# Editing a nanobody against UPF0235 protein HOK11_00330

The target is UPF0235 protein HOK11_00330, from Alphaproteobacteria.

Target sequence: MGVDRPWEVHKDGIRLRLRVTPRARHNAINGILDASAETGGPALKVSVTAPPADGKANAAVLALLAKALHVPKSSLSVIAGAAGRNKLIHIPGDGPTLIPMLEALVDEEAGSTAPKRGNERAKK

Starting nanobody, numbered sequentially along the chain: QVQLVESGGGLVQPGGSLRLSCAASGFTINDYGMYWVRQAPGKGPEWLSHMKSRTGSKKYTDSVKGRFTISRDNAKNTLYLQMNSLKPDDTAVYYCVARRLRGPFKKYWGQGTQVTVSS

All structures and effects here are computed, and none is measured by experiment.

## The binder's three CDR loops

Step 1 pairs D31S in CDR1 with K106A in CDR3. Against the reference, the best design so far and initially the starting nanobody, the pair is predicted to leave a poorer binder. Both edits remove a charge, but neither design can be placed reliably on the target, so no contacts explain the result.

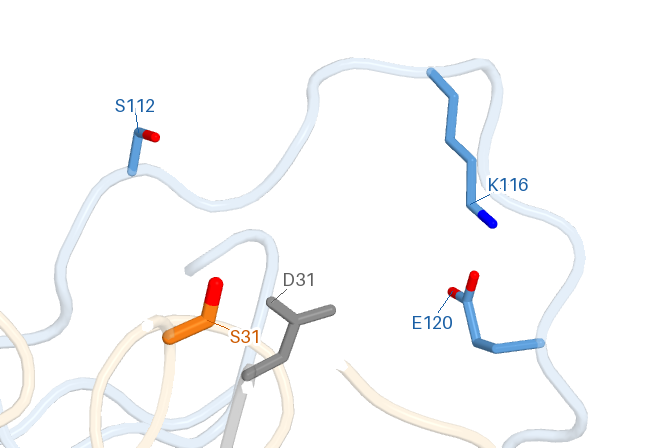
D31S near target Ser112, Lys116 and Glu120, with the old side chain gray, the new one orange and target residues blue. Throughout, dashed lines are the polar contacts of just the one model drawn; the discussion ignores those that don't recur across predictions.

Step 2 tries D31R, and the variant's predicted grip is looser than before. Reversing this CDR1 charge leaves the binder's placement just as uncertain.

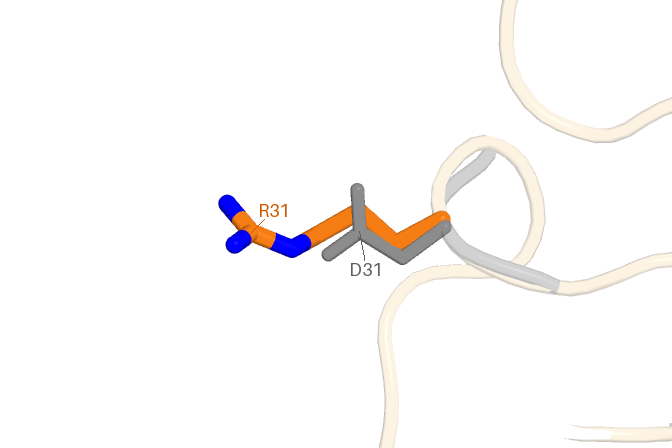
D31R, with no target residue close enough to draw.

Step 3 combines R54W in CDR2 with R99D in CDR3, a predicted loss for binding. One arginine becomes aromatic and the other acidic. No dependable pose emerges, and their effects cannot be separated.

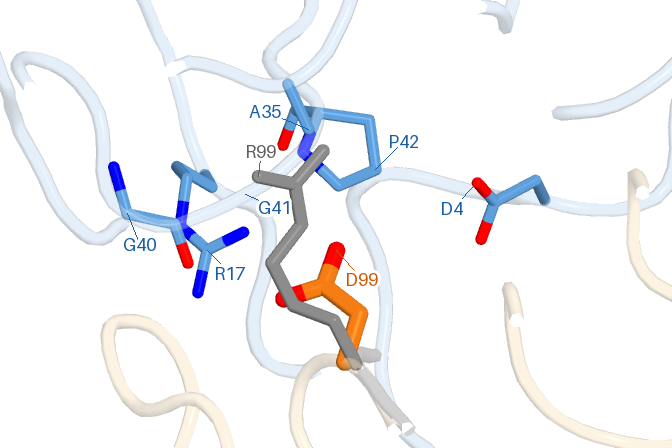
R99D with target Asp4, Arg17, Ala35 and Pro42.

## The CDR3 loop

Step 4 makes R99K, which is predicted to weaken binding. Lysine keeps the positive charge but has fewer hydrogen-bond donors. The complex remains too uncertain to show whether that matters.

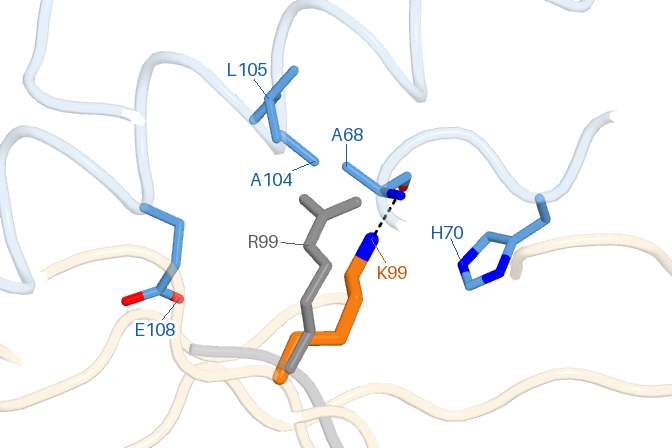
R99K with target Ala68, His70, Ala104, Leu105 and Glu108.

In step 5, the binder bearing R102K is expected to engage the target less tightly than the reference does. The same conservative swap, further along the loop, again yields no trustworthy contacts.

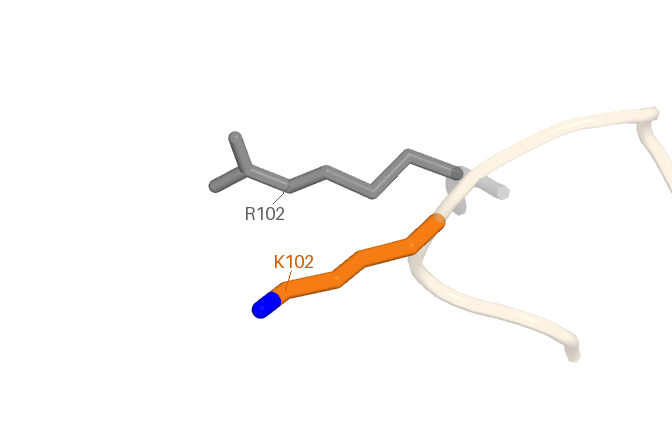
R102K, with no target residue within drawing range.

Step 6 tests F105Y, and the variant is dropped for poorer predicted binding. The ring gains a hydroxyl, but its surroundings on the target are unresolved.

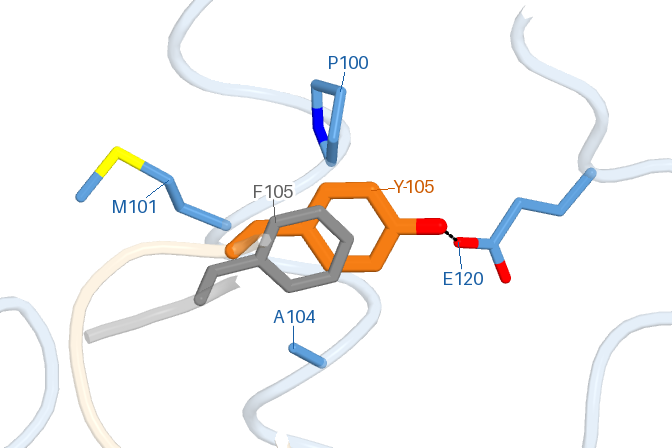
F105Y with target Pro100, Met101, Ala104 and Glu120.

In step 7, P104S is predicted to leave a poorer binder. Proline restricts the backbone, so serine may make the loop floppier, though there is no settled pose to confirm this.

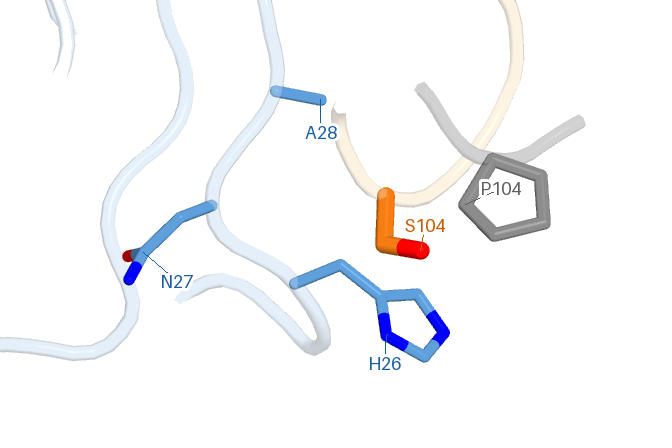
P104S with target His26, Asn27 and Ala28.

Step 8 makes F105T, and the modelled grip is looser than before. A large aromatic ring gives way to a small polar group, and the binder still finds no clear site.

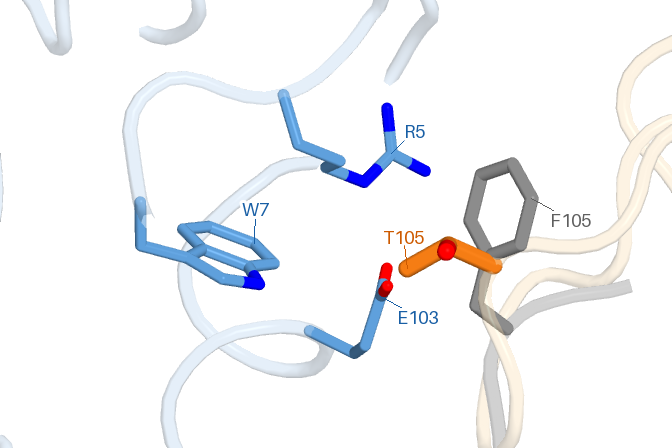
F105T with target Arg5, Trp7 and Glu103.

Step 9, P104T, is a predicted loss for binding. Threonine's branched side chain is apparently no substitute for the proline ring either, and placement stays uncertain.

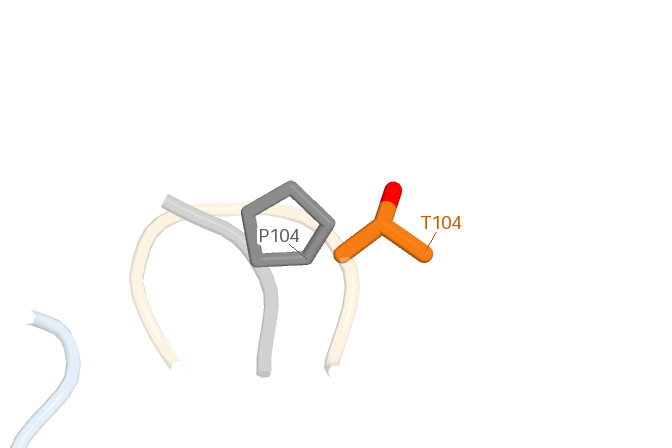
P104T, with no target residue near enough to show.

## Position 35 in CDR1

Step 10 introduces Y35R, which is computed to weaken binding. A flexible, charged side chain replaces the ring without producing a credible pose, so the starting nanobody remains the reference.

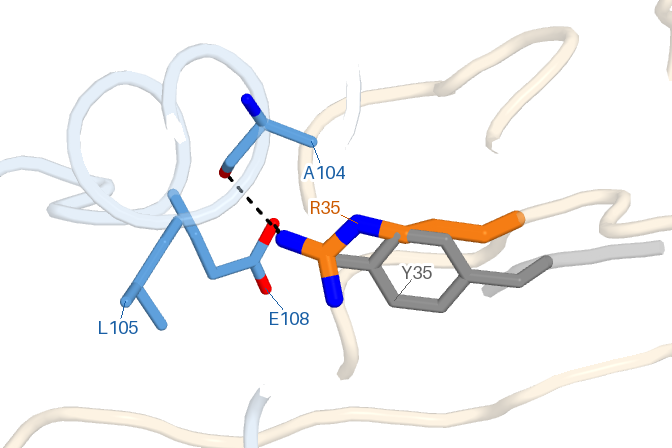
Y35R with target Ala104, Leu105 and Glu108.

In step 11, the binder bearing Y35F is predicted to engage the target more tightly than the reference does. A well-defined complex now appears, with binder Phe35 resting against Ala104 in a target helix. Alanine offers only a methyl group here, so this spot probably suits a nonpolar ring better than tyrosine's hydroxyl or arginine's charge, both costly to bury without a partner. Y35F is carried forward.

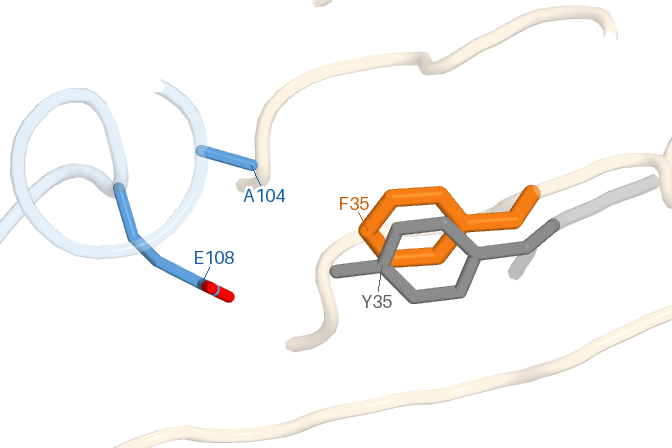
Y35F with target Ala104 and Glu108.

## Where CDR2 and CDR3 meet the target

Step 12 tries T55D in CDR2, with no predicted gain or loss. Binder Thr55 only grazes target Glu109, and aspartate makes no lasting contact. Binder Arg102 also loses its packing against target Asn30. An acid has little to gain beside a glutamate, but the old contact was probably too faint to be missed. The reference stays.

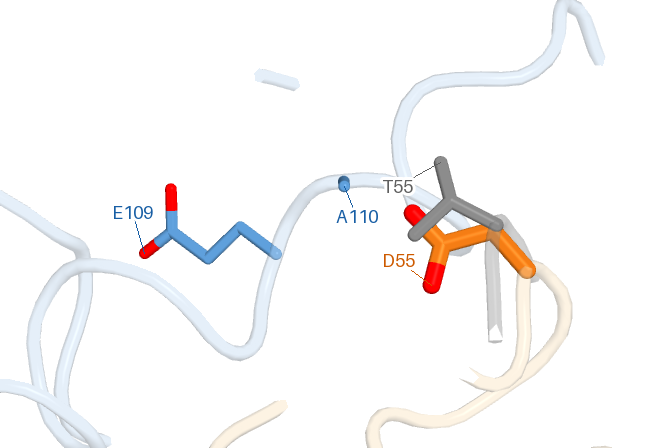
T55D with target Glu109 and Ala110.

In step 13, P104A is predicted to leave a much poorer binder. In the reference, binder Pro104 lies against target His26; with alanine, the whole complex becomes uncertain. Serine and threonine also fared worse here, which suggests that proline supplies both a packing surface and a loop shape the others cannot.

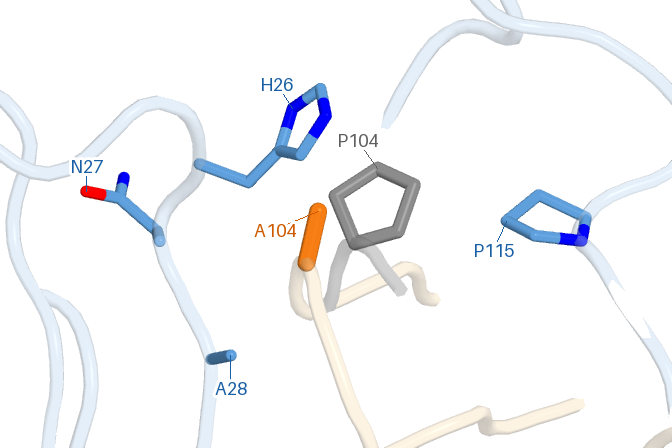
P104A, laid onto the earlier pose, with target His26, Asn27, Ala28 and Pro115.

Step 14 pairs L101S with Y108V, both in CDR3, and the predicted grip is far looser than before. Binder Leu101 nestles against target Ile29, Leu105 and Glu108, and its backbone hydrogen-bonds to that of Ile29. Binder Tyr108 has no persistent target contact. The variant has no reliable pose. Losing leucine's hydrophobic bulk is the likelier cause, though the tyrosine could matter by supporting the loop.

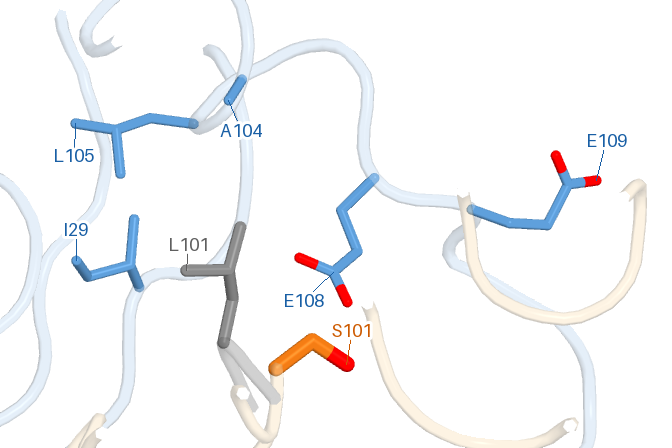
L101S, laid onto the earlier pose, with target Ile29, Ala104, Leu105, Glu108 and Glu109.

Step 15, R99Q in CDR3, is a large predicted gain for binding. Binder Arg99 hydrogen-bonds to the backbone of target Ala68 and Ala104 and forms a salt bridge with target Glu108. Glutamine keeps only the bond to Ala104, and the pose shifts. Binder Trp47 moves from target His70 to target Pro100, while binder Lys107 now touches target Ala68 and hydrogen-bonds to its backbone. Binder Pro45 loses target His70, and binder Arg102 no longer rests on target Asn30.

Giving up a salt bridge can evidently pay, perhaps because a shorter, neutral side chain lets the whole binder seat better. The charged replacements tried earlier fared worse, though without Phe35 and, for aspartate, alongside another edit. R99Q joins Y35F in the reference.

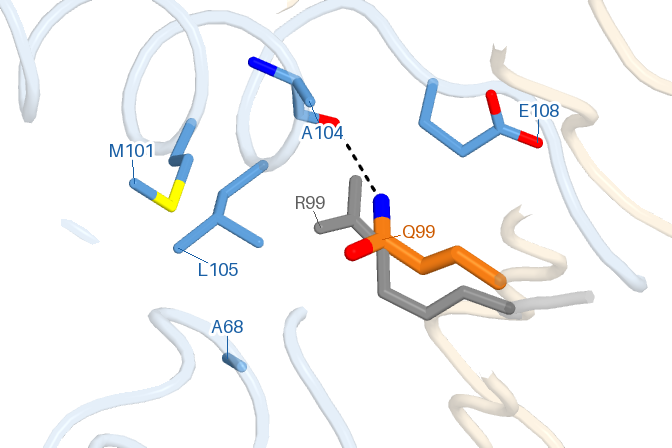
R99Q with target Ala68, Met101, Ala104, Leu105 and Glu108.

Step 16 makes G103Y in CDR3, which is predicted to weaken binding sharply. Binder Gly103 just brushes target His26. Tyrosine reaches target Pro115 instead, while binder Trp47 loses target Pro100. The new contact does not compensate, possibly because the loop needs glycine's small size and backbone freedom beside its proline.

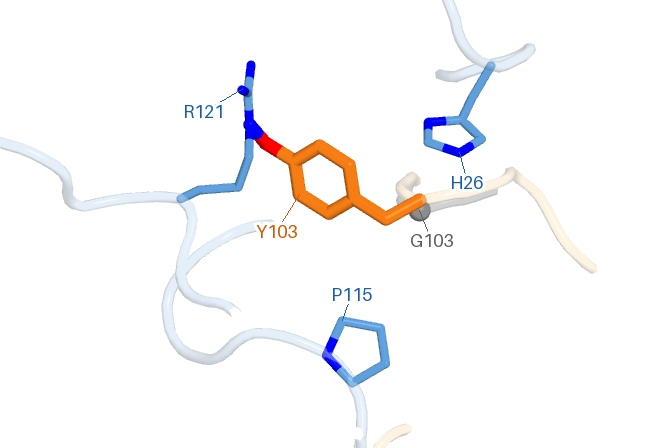
G103Y with target His26, Pro115 and Arg121.

## The target's helix and neighboring loops

In step 17, the binder bearing F35P in CDR1 and R54T in CDR2 is expected to engage the target far less tightly than the reference does. Proline gives up the contact that binder Phe35 makes with target Ala104. Binder Arg54 skims target Glu109, Ser112 and Thr113, whereas threonine skims only Glu109. The pose shifts, and binder Phe105 gains contact with target Asn27. Losing the aromatic ring is a plausible cause, and proline may also distort the backbone, but neither edit is tested alone.

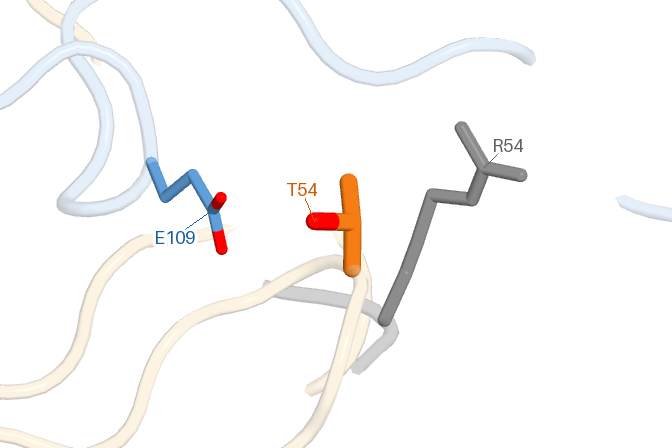
R54T with target Glu109.

Step 18 combines T55S in CDR2 with F105Y in CDR3, and the variant is a keeper, predicted to bind better. Binder Ser55 turns threonine's glancing contact with target Glu109 into a hydrogen bond. Binder Tyr105 retains phenylalanine's backbone hydrogen bond to target Asn27 and its packing against target Ile29, Leu64, Lys67 and Ala68, and now leans on Asn27 too. Binder Arg102 regains its packing against target Asn30, while binder Lys107 loses its packing against target Ala68.

A small hydroxyl donor plausibly suits the glutamate better than bulkier threonine or like-charged aspartate. Still, neither edit can take the credit alone. F105Y fared worse in the starting nanobody, so its effect may depend on the other edits, or serine may account for the gain.

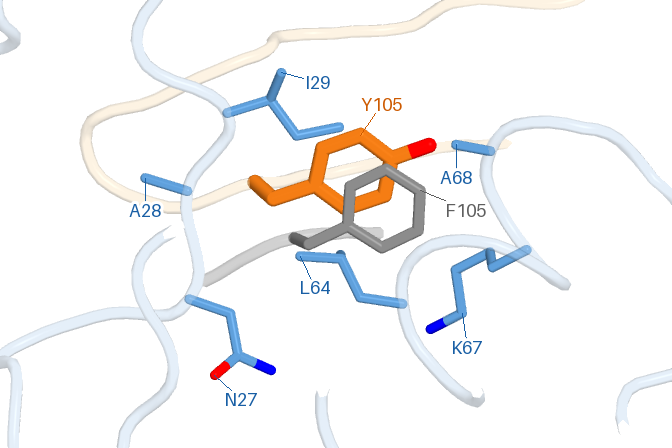
F105Y with target Asn27, Ala28, Ile29, Leu64, Lys67 and Ala68.

## What this target wants from a binder

The best design carries Y35F, T55S, R99Q and F105Y. It has a confidently modelled interface and is predicted to bind far better than the starting nanobody.

Final sequence: QVQLVESGGGLVQPGGSLRLSCAASGFTINDYGMFWVRQAPGKGPEWLSHMKSRSGSKKYTDSVKGRFTISRDNAKNTLYLQMNSLKPDDTAVYYCVAQRLRGPYKKYWGQGTQVTVSS

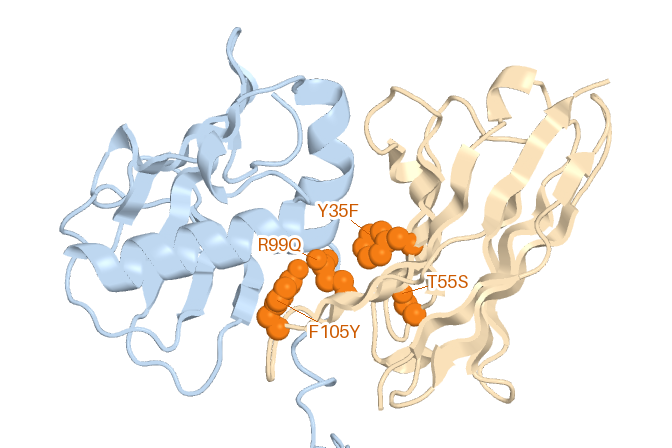
The final complex, with the target pale blue, the binder pale orange and side chains that differ from the start as orange spheres.

Against the target helix bearing Ala104, the predictions favor a nonpolar ring at binder position 35, with framework Trp47 covering target Pro100. They favor neutral glutamine over arginine at binder position 99, perhaps for overall fit, since it shows no clear contact of its own in the final complex.

In CDR3, they favor keeping hydrophobic Leu101, the Gly103 and Pro104 pair, and an aromatic ring at 105. This loop hydrogen-bonds to the backbone of target Asn27 and Ile29 and covers the nonpolar patch around target Ile29, Leu64 and Leu105.

The target's acidic stretch is met by polar CDR2 residues: binder Lys52 and Lys59 engage Asp107, His50 and Ser53 bond to Glu108, and Ser55 bonds to Glu109. Of these, only position 55 is varied, so the others' importance is untested.

The predictions argue against a hydroxyl or positive charge at binder position 35, bulk at 103, and replacing Pro104. Less directly, they also argue against proline at 35 and a small polar residue at 101.